# An antibody Fv against the Ohr family peroxiredoxin of Enterococcus faecium

The surface that this antibody Fv covers on its target, an Ohr family peroxiredoxin from Enterococcus faecium, is mostly helical, bordered by a loop and a strand, and rich in charged side chains.

Target sequence: IDRPGIHSEGTNPEQLFAAGYASCFNGAVQHMLEENNIESDSEVKARVSLFQLEDGGYRIGVVLEVSLPGLEKDQAEKIAEEAHAFCPYSKATRGNIDVEVTIVE

Starting Fv: VH: EVQLVESGGGLVQPGKSLKLSCEASGFTFSDYSMHWVRQAPGRGLESVAYISKDGSSIKYADAVKGRFTVSRDNAKNLLFLQMNILKSEDTAMYYCAREKQSPMYWGQGTMVTVSS VL: DIQMTQSPSSLPASLGDRVTINCQASQDIKGLLNWYQQKPGKAPKLLIYYADSLADGVPSRFSGSGSGRDSSFTISSLESEDIGSYYCQQLYDLPTTFGPGTKLEIK

Computed backbone of the complex, before any changes:
Amino acid sequence: IDRPGIHSEGTNPEQLFAAGYASCFNGAVQHMLEENNIESDSEVKARVSLFQLEDGGYRIGVVLEVSLPGLEKDQAEKIAEEAHAFCPYSKATRGNIDVEVTIVE
Amino acid sequence: EVQLVESGGGLVQPGKSLKLSCEASGFTFSDYSMHWVRQAPGRGLESVAYISKDGSSIKYADAVKGRFTVSRDNAKNLLFLQMNILKSEDTAMYYCAREKQSPMYWGQGTMVTVSS
Amino acid sequence: DIQMTQSPSSLPASLGDRVTINCQASQDIKGLLNWYQQKPGKAPKLLIYYADSLADGVPSRFSGSGSGRDSSFTISSLESEDIGSYYCQQLYDLPTTFGPGTKLEIK
Repeated sequence: IDRPGIHSEGTNPEQLFAAGYASCFNGAVQHMLEENNIESDSEVKARVSLFQLEDGGYRIGVVLEVSLPGLEKDQAEKIAEEAHAFCPYSKATRGNIDVEVTIVE
Repeated sequence: EVQLVESGGGLVQPGKSLKLSCEASGFTFSDYSMHWVRQAPGRGLESVAYISKDGSSIKYADAVKGRFTVSRDNAKNLLFLQMNILKSEDTAMYYCAREKQSPMYWGQGTMVTVSS
Repeated sequence: DIQMTQSPSSLPASLGDRVTINCQASQDIKGLLNWYQQKPGKAPKLLIYYADSLADGVPSRFSGSGSGRDSSFTISSLESEDIGSYYCQQLYDLPTTFGPGTKLEIK
């Protein structure tokens, strides 16, 4: 069983959100691997960006970097997309902030 | 402004060939997988072909396998469908569509009529 | 290929009605399902993706749900502009496949 994804270095709110999202997403990835009868290690890192809006407010954007070393690129992308459809954090953010999911090695 | 513009449709006799083009603008074309989807007059939607963003993965519907070839030129923002050995059942409106992580957005289509 | 079915094939309804269209895949599609509206002579318009997520600019009277093989699409209160054909589409496996469509008409 893989450890959860990204670990924040500090206590700022963006890093806590990133750690939570990465951990949840990694669980979703493992769930989809199991449902597809695939065995692979997985690791998820989340990078959260903070943007200042014209009105002085702020919004975030997220990049989820997914490593699936036992899978070919196409297979890894399919698993990651299934996880993105399943993950509660993804459901919570969908339609509101930009979330990009990428496969990394 | 995001645009997908299909061209190359027309009237063609059975057994002949036709090449469709789709020109993309207003977005980074190479970030998207592309689809060709067709709709016969008065009928439903039917997938024809898929090509991944870098062209490394290609899939066809059974009805067109061996007759149609999808390709893309990311430097020119163009998607192509080479249609060989056309049959009357290939008569349809042909749409190109872009896809990134499930949402699919469509062009306006180009009509292909295969009739003797 | 994953076969998609849709019911009903034709749906007469009155303004203000709650309308539900059902879609079934031949296997589990892991929530990778879209819903489209198509007006005559126009390209399909995406309404719902990932089975239950509303696309940008789509009114909140539209909704979707589903798990496994079964999905549904609902219009909470039918408006005249909602007339058209509705299609489900699975994106779990390639080639992607569509339901046969439901024609929604005002009676």

Numbering runs sequentially along each chain and follows no antibody scheme. The target presents a helical stretch from Lys73 to Ala85, with Glu35 and Asn36 on another helix, Arg94 in the loop, and Val99 to Val101 in the strand. All structures and binding outcomes here are computed, not measured, and may be mistaken. Each candidate is built on the running best and compared with it, and its swaps are kept only if it comes out ahead.

## The light-chain loops and the target helices

The first candidate swaps light-chain Tyr92 to Arg and Asp93 to Gly, and it comes out ahead in the prediction. Arginine keeps the tyrosine's hydrogen bond to target Asn36 and trades packing against target Lys78 and Glu82 for a salt bridge with Glu82. Glycine gives up the aspartate's salt bridge to target Lys78, while heavy-chain Lys53 gains one with target Glu77. The new charge pairs plausibly outweigh the losses, and both swaps carry forward.

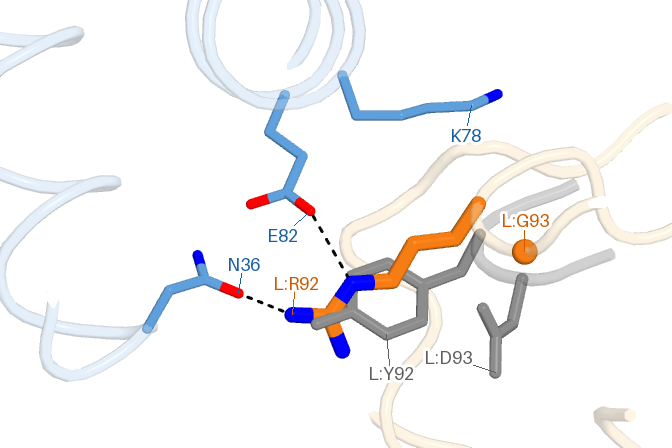
Light-chain Tyr92 to Arg and Asp93 to Gly, with old side chains in gray, new in orange, and target Asn36, Lys78 and Glu82 in blue. Throughout, dashed lines are the polar contacts of just the one model drawn; only those that persist from model to model count as bonds in the text.

With heavy-chain Gln101 to Tyr and light-chain Leu32 to Asn, predicted binding is much weaker. In the running best, the glutamine rests against target Val101 and the leucine against target Glu81 and Glu82. The candidate cannot be placed reliably on the target, so any loss of that packing is only an inference.

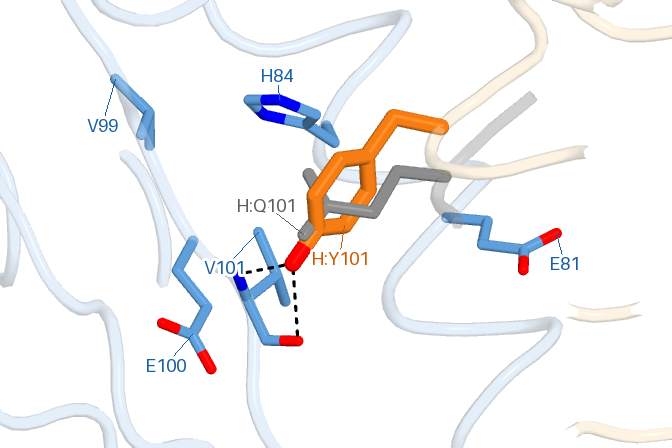
Heavy-chain Gln101 to Tyr beside target Glu81, His84 and Val99 to Val101.

Swapping light-chain Lys30 to Arg and Tyr50 to Glu gives a far poorer predicted binder. The lysine pairs with target Glu35, and the tyrosine lies against target His84, Ala85 and Arg94. No dependable binding arrangement emerges, but a carboxylate seems an unlikely substitute for the broad face of a ring.

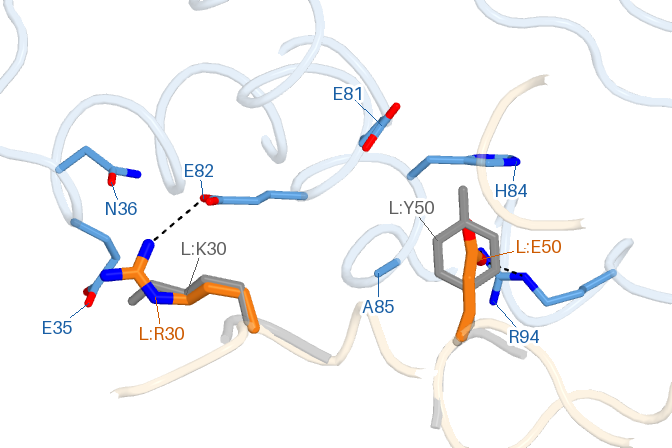
Light-chain Lys30 to Arg and Tyr50 to Glu near target Glu35, Glu82, His84, Ala85 and Arg94.

## Heavy-chain CDR2 and the light-chain contacts

Heavy-chain Ser52 to Gln, together with light-chain Ile29 to Val and Leu94 to Thr, makes predicted binding stronger. Where serine has no lasting contact, the longer glutamine hydrogen-bonds to target Asp74 and Glu77. Light-chain position 29 has no steady contact either way, and the threonine only grazes target Lys78, against which leucine packs. Glutamine is the likeliest contributor, though it is not tested alone. All three swaps enter the running best.

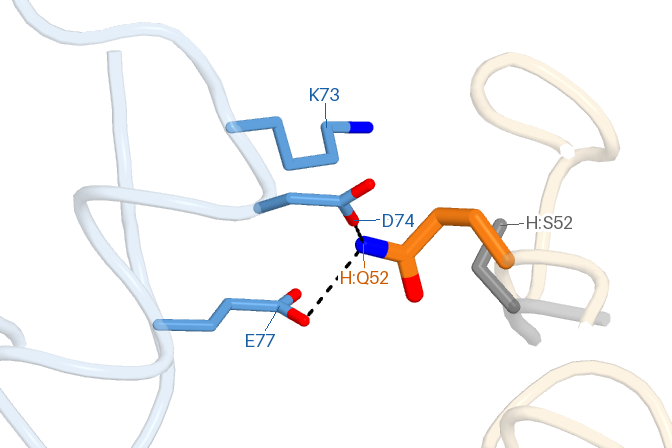
Heavy-chain Ser52 to Gln with target Lys73, Asp74 and Glu77.

A candidate with light-chain Tyr50 to Trp and Leu91 to Ile falls far behind in the prediction. Tryptophan covers the same target residues as tyrosine and adds a hydrogen bond to target Glu81, while isoleucine preserves the backbone hydrogen bond to target Lys78. Further polar contacts appear nearby, so the contacts do not explain the drop.

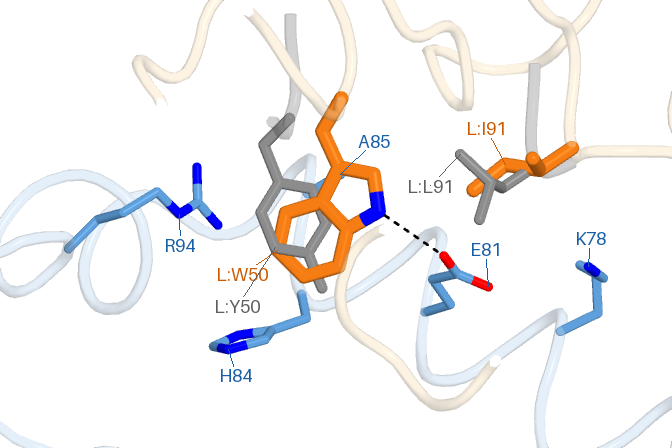
Light-chain Tyr50 to Trp and Leu91 to Ile with target Lys78, Glu81, His84, Ala85 and Arg94.

Reverting heavy-chain Gln52 to Ser, light-chain Arg92 to Tyr and light-chain Thr94 to Leu leaves predicted binding much weaker. The glutamine's hydrogen bonds and the arginine's salt bridge disappear, as do salt bridges elsewhere to target Glu35 and Glu100. This suggests that the target's carboxylates reward donors and positive charges that reach them.

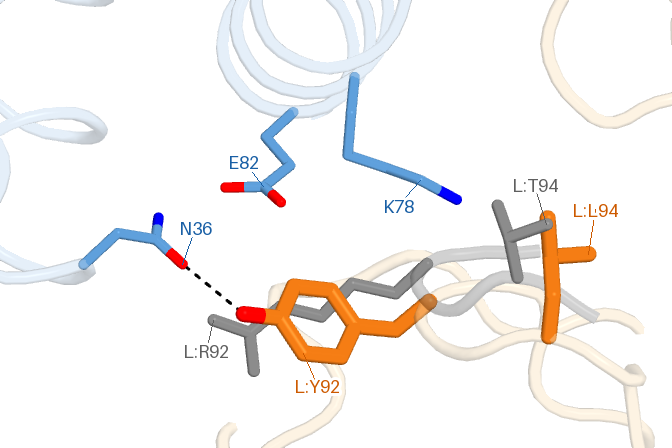
Light-chain Arg92 to Tyr and Thr94 to Leu beside target Asn36, Lys78 and Glu82.

## The target strand and the patch around Arg94

Heavy-chain Lys100 to Tyr with light-chain Leu32 to Ala yields a much poorer predicted binder. The modelled complex is too uncertain to interpret. Still, tyrosine cannot reproduce the lysine's salt bridge with target Glu100, and alanine offers less surface than leucine to target Glu81 and Glu82.

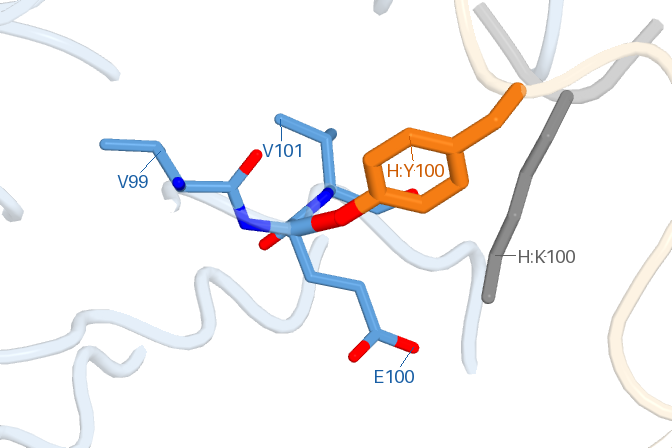
Heavy-chain Lys100 to Tyr alongside target Val99, Glu100 and Val101.

The pairing of heavy-chain Tyr50 to Ile with light-chain Tyr50 to Arg comes out far behind in the prediction. Isoleucine lacks the hydroxyl with which tyrosine can bond to target Asp74, and arginine would bring a like charge toward target Arg94. Either could matter, but there is no trustworthy placement in which to check.

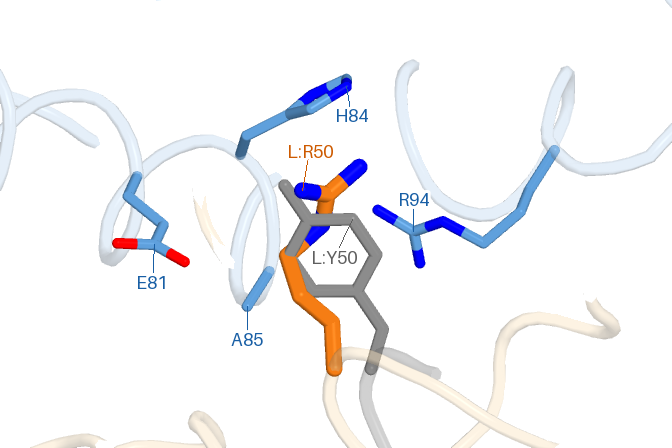
Light-chain Tyr50 to Arg with target Glu81, His84, Ala85 and Arg94.

When light-chain Tyr50 to Arg instead accompanies heavy-chain Lys100 to Gln and Gln101 to Ile, predicted binding is again much weaker. The candidate lacks both the charge that pairs with target Glu100 and the ring beside target Arg94, and its position is unresolved. The shared arginine is a suspect, although it is never isolated.

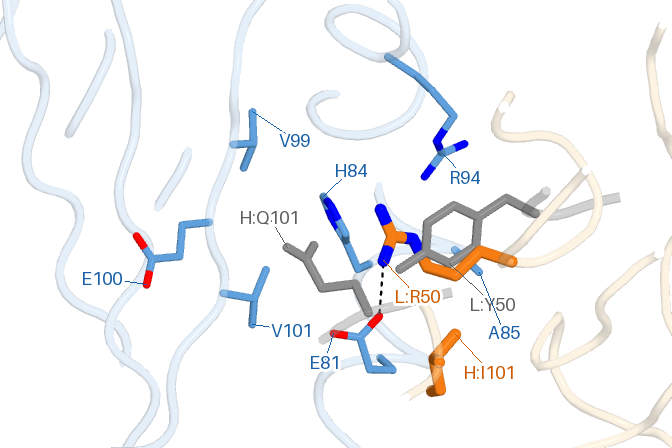
Light-chain Tyr50 to Arg and heavy-chain Gln101 to Ile near target Glu81, His84, Arg94 and Val99 to Val101.

## The acidic flanks

Heavy-chain Ser57 to Tyr and light-chain Lys30 to Asn make a poorer predicted binder. Tyrosine replaces a hydrogen bond to target Asp74 with packing, and heavy-chain Gln52 loses its bond to the same residue. Asparagine hydrogen-bonds to target Glu82 but forfeits the salt bridge with target Glu35. Both acidic flanks appear less well matched.

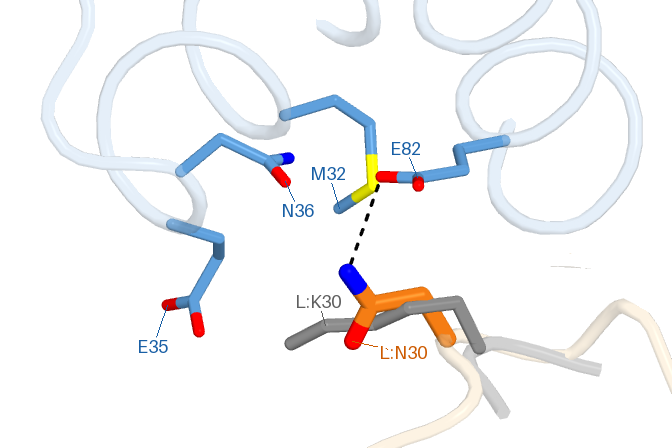
Light-chain Lys30 to Asn among target Met32, Glu35, Asn36 and Glu82.

Three heavy-chain swaps, Gln52 to Ser, Lys53 to Asp and Gln101 to Asp, together weaken predicted binding. Serine merely brushes target Asp74. Heavy-chain Asp53 finds a salt bridge with target Lys73 but sits close to target Glu77, probably turning an attraction into a repulsion. Heavy-chain position 101 makes only light contact before and after.

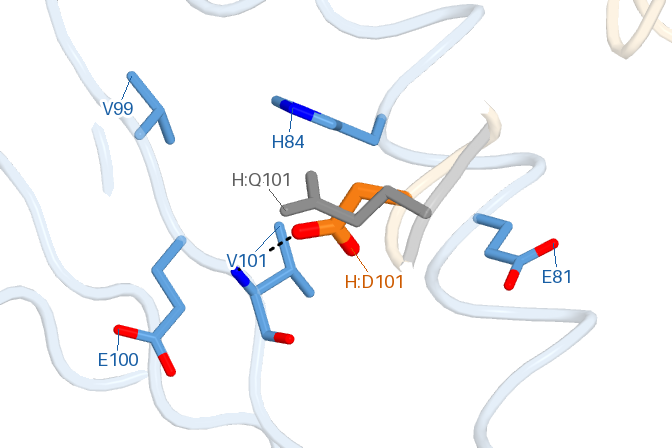
Heavy-chain Gln101 to Asp with target Glu81, His84 and Val99 to Val101.

## Packing around target Lys78, Glu81 and Glu82

With light-chain Leu32 to Phe and Arg92 to Tyr, the candidate lands far behind in the prediction. Tyrosine cannot keep the salt bridge with target Glu82, and phenylalanine may fit poorly where leucine meets target Glu81 and Glu82. Without a credible modelled complex, both explanations remain tentative.

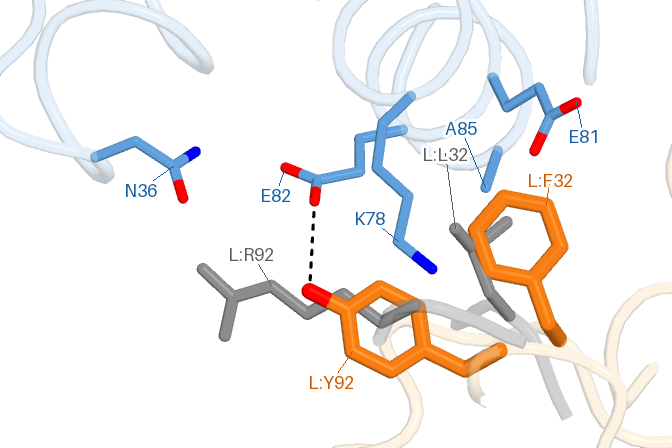
Light-chain Leu32 to Phe and Arg92 to Tyr near target Asn36, Lys78, Glu81 and Glu82.

Swapping light-chain Tyr49 to Leu, in the framework, and light-chain Leu91 to Val gives weaker predicted binding. Both positions keep their contacts, with target Arg94 and Lys78 respectively. The cost may be indirect: despite new light-chain polar contacts, heavy-chain Gln52 and Ser57 lose hydrogen bonds to target Glu77 and Asp74, and light-chain Tyr50 leaves target His84.

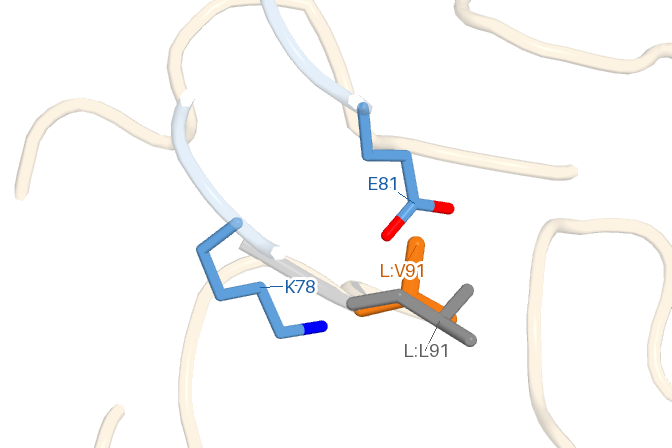
Light-chain Leu91 to Val beside target Lys78 and Glu81.

Heavy-chain Ser57 to Glu, combined with light-chain Leu32 to Arg and Tyr50 to Ser, produces a far poorer predicted binder. Its placement is uncertain. Glutamate would presumably repel target Asp74, the serine's hydrogen-bond partner, while the light chain loses two side chains that supply packing.

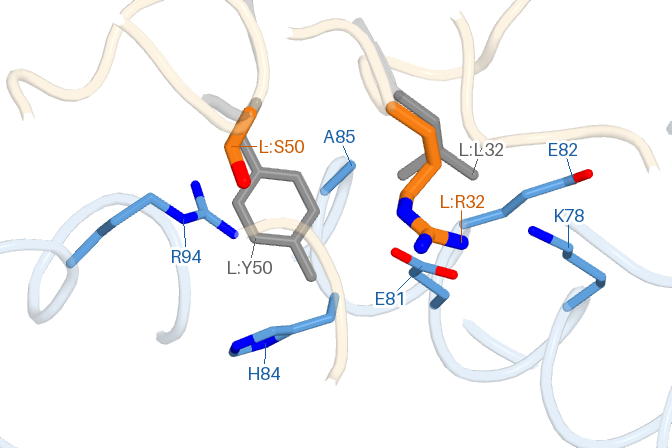
Light-chain Tyr50 to Ser and Leu32 to Arg, overlaid on the earlier design's pose, with target Glu81, Glu82, His84, Ala85 and Arg94.

## Heavy-chain CDR3 and its surroundings

The candidate carrying heavy-chain Gln101 to Arg and light-chain Leu91 to Gln comes out behind in the prediction. Arginine settles against target Glu81 without forming a salt bridge, and the light-chain backbone bond to target Lys78 persists. Heavy-chain Gln52 and Ser57 again lose bonds to target Glu77 and Asp74, which may account for the decline.

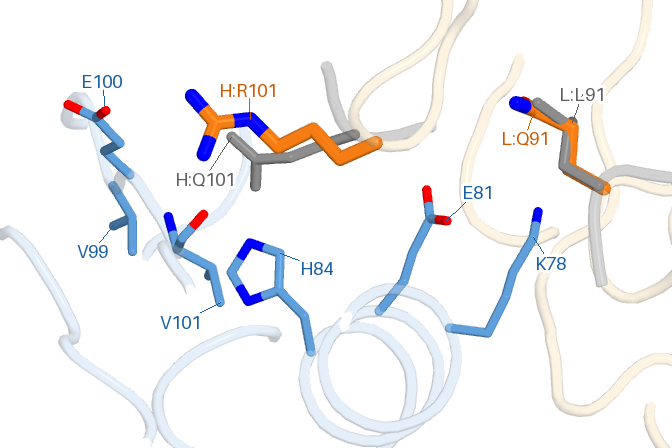
Heavy-chain Gln101 to Arg and light-chain Leu91 to Gln with target Lys78, Glu81, His84 and Val99 to Val101.

With heavy-chain Tyr32 to Asp and Pro103 to Lys, the Fv is a better predicted binder, and both swaps are kept. Neither position has steady contact with the target before or after. Nearby, heavy-chain Gln101 now packs against target Glu81, heavy-chain Ser102 gains a hydrogen bond to it, and heavy-chain Glu99 no longer sits close to its like charge. A shift in CDR3 may therefore outweigh the drawbacks at target Glu100, where heavy-chain Asp31 approaches and heavy-chain Lys100 loses packing.

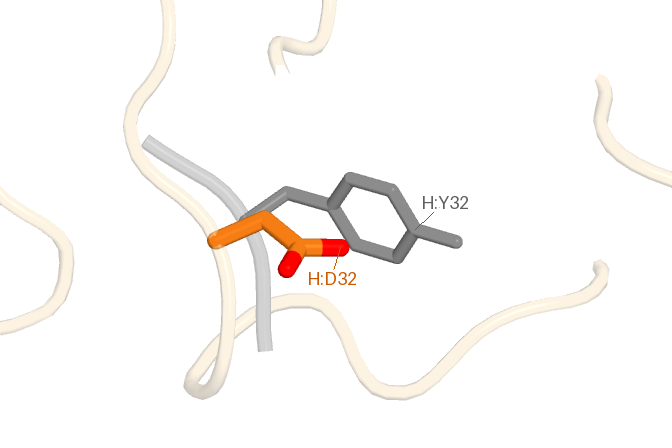
Heavy-chain Tyr32 to Asp, with no target residue near enough to be drawn.

## The interface as a whole

This candidate is the best overall, and its predicted binding is far stronger than that of the starting Fv, with a confidently modelled interface. It carries heavy-chain Asp32, Gln52 and Lys103, and light-chain Val29, Arg92, Gly93 and Thr94.

Final Fv: VH: EVQLVESGGGLVQPGKSLKLSCEASGFTFSDDSMHWVRQAPGRGLESVAYIQKDGSSIKYADAVKGRFTVSRDNAKNLLFLQMNILKSEDTAMYYCAREKQSKMYWGQGTMVTVSS VL: DIQMTQSPSSLPASLGDRVTINCQASQDVKGLLNWYQQKPGKAPKLLIYYADSLADGVPSRFSGSGSGRDSSFTISSLESEDIGSYYCQQLRGTPTTFGPGTKLEIK

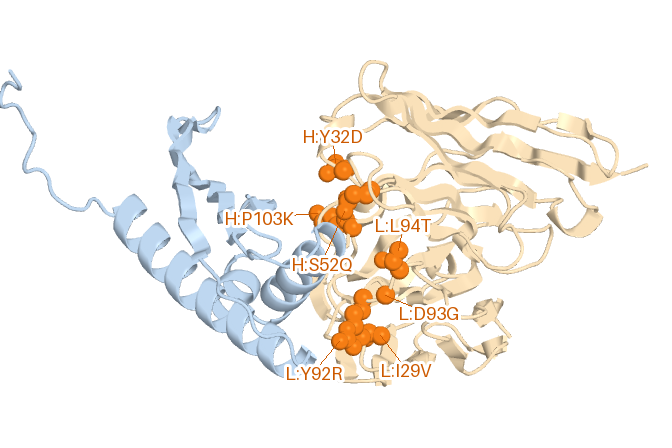
The whole final complex, with the target in pale blue, the Fv in pale orange and side chains that differ from the start as orange spheres.

The predictions favor a binder that meets the target's carboxylates with positive charges and hydrogen-bond donors. Light-chain Lys30 and Arg92 pair with target Glu35 and Glu82, and heavy-chain Lys53 and Lys100 with target Glu77 and Glu100. Heavy-chain Tyr50, Gln52 and Ser57 bond to target Asp74, while heavy-chain Gln101 bonds to the backbone of the target strand. Acidic side chains have a place opposite lysines, as heavy-chain Asp54 and Glu99 do at target Lys73 and Lys78.

For packing, the predictions favor leucine at light-chain position 32 and tyrosine at light-chain position 50. Every candidate replacing either falls far behind, whether the substitute is smaller, larger or charged, which suggests a need for particular shapes. Because the swaps always come in groups, these preferences remain inferences. On that basis, the predictions argue against reshaping these two positions, replacing light-chain Leu91 or heavy-chain Gln101, removing the partners of the target's carboxylates, or placing negative charge close to target Asp74 and Glu77.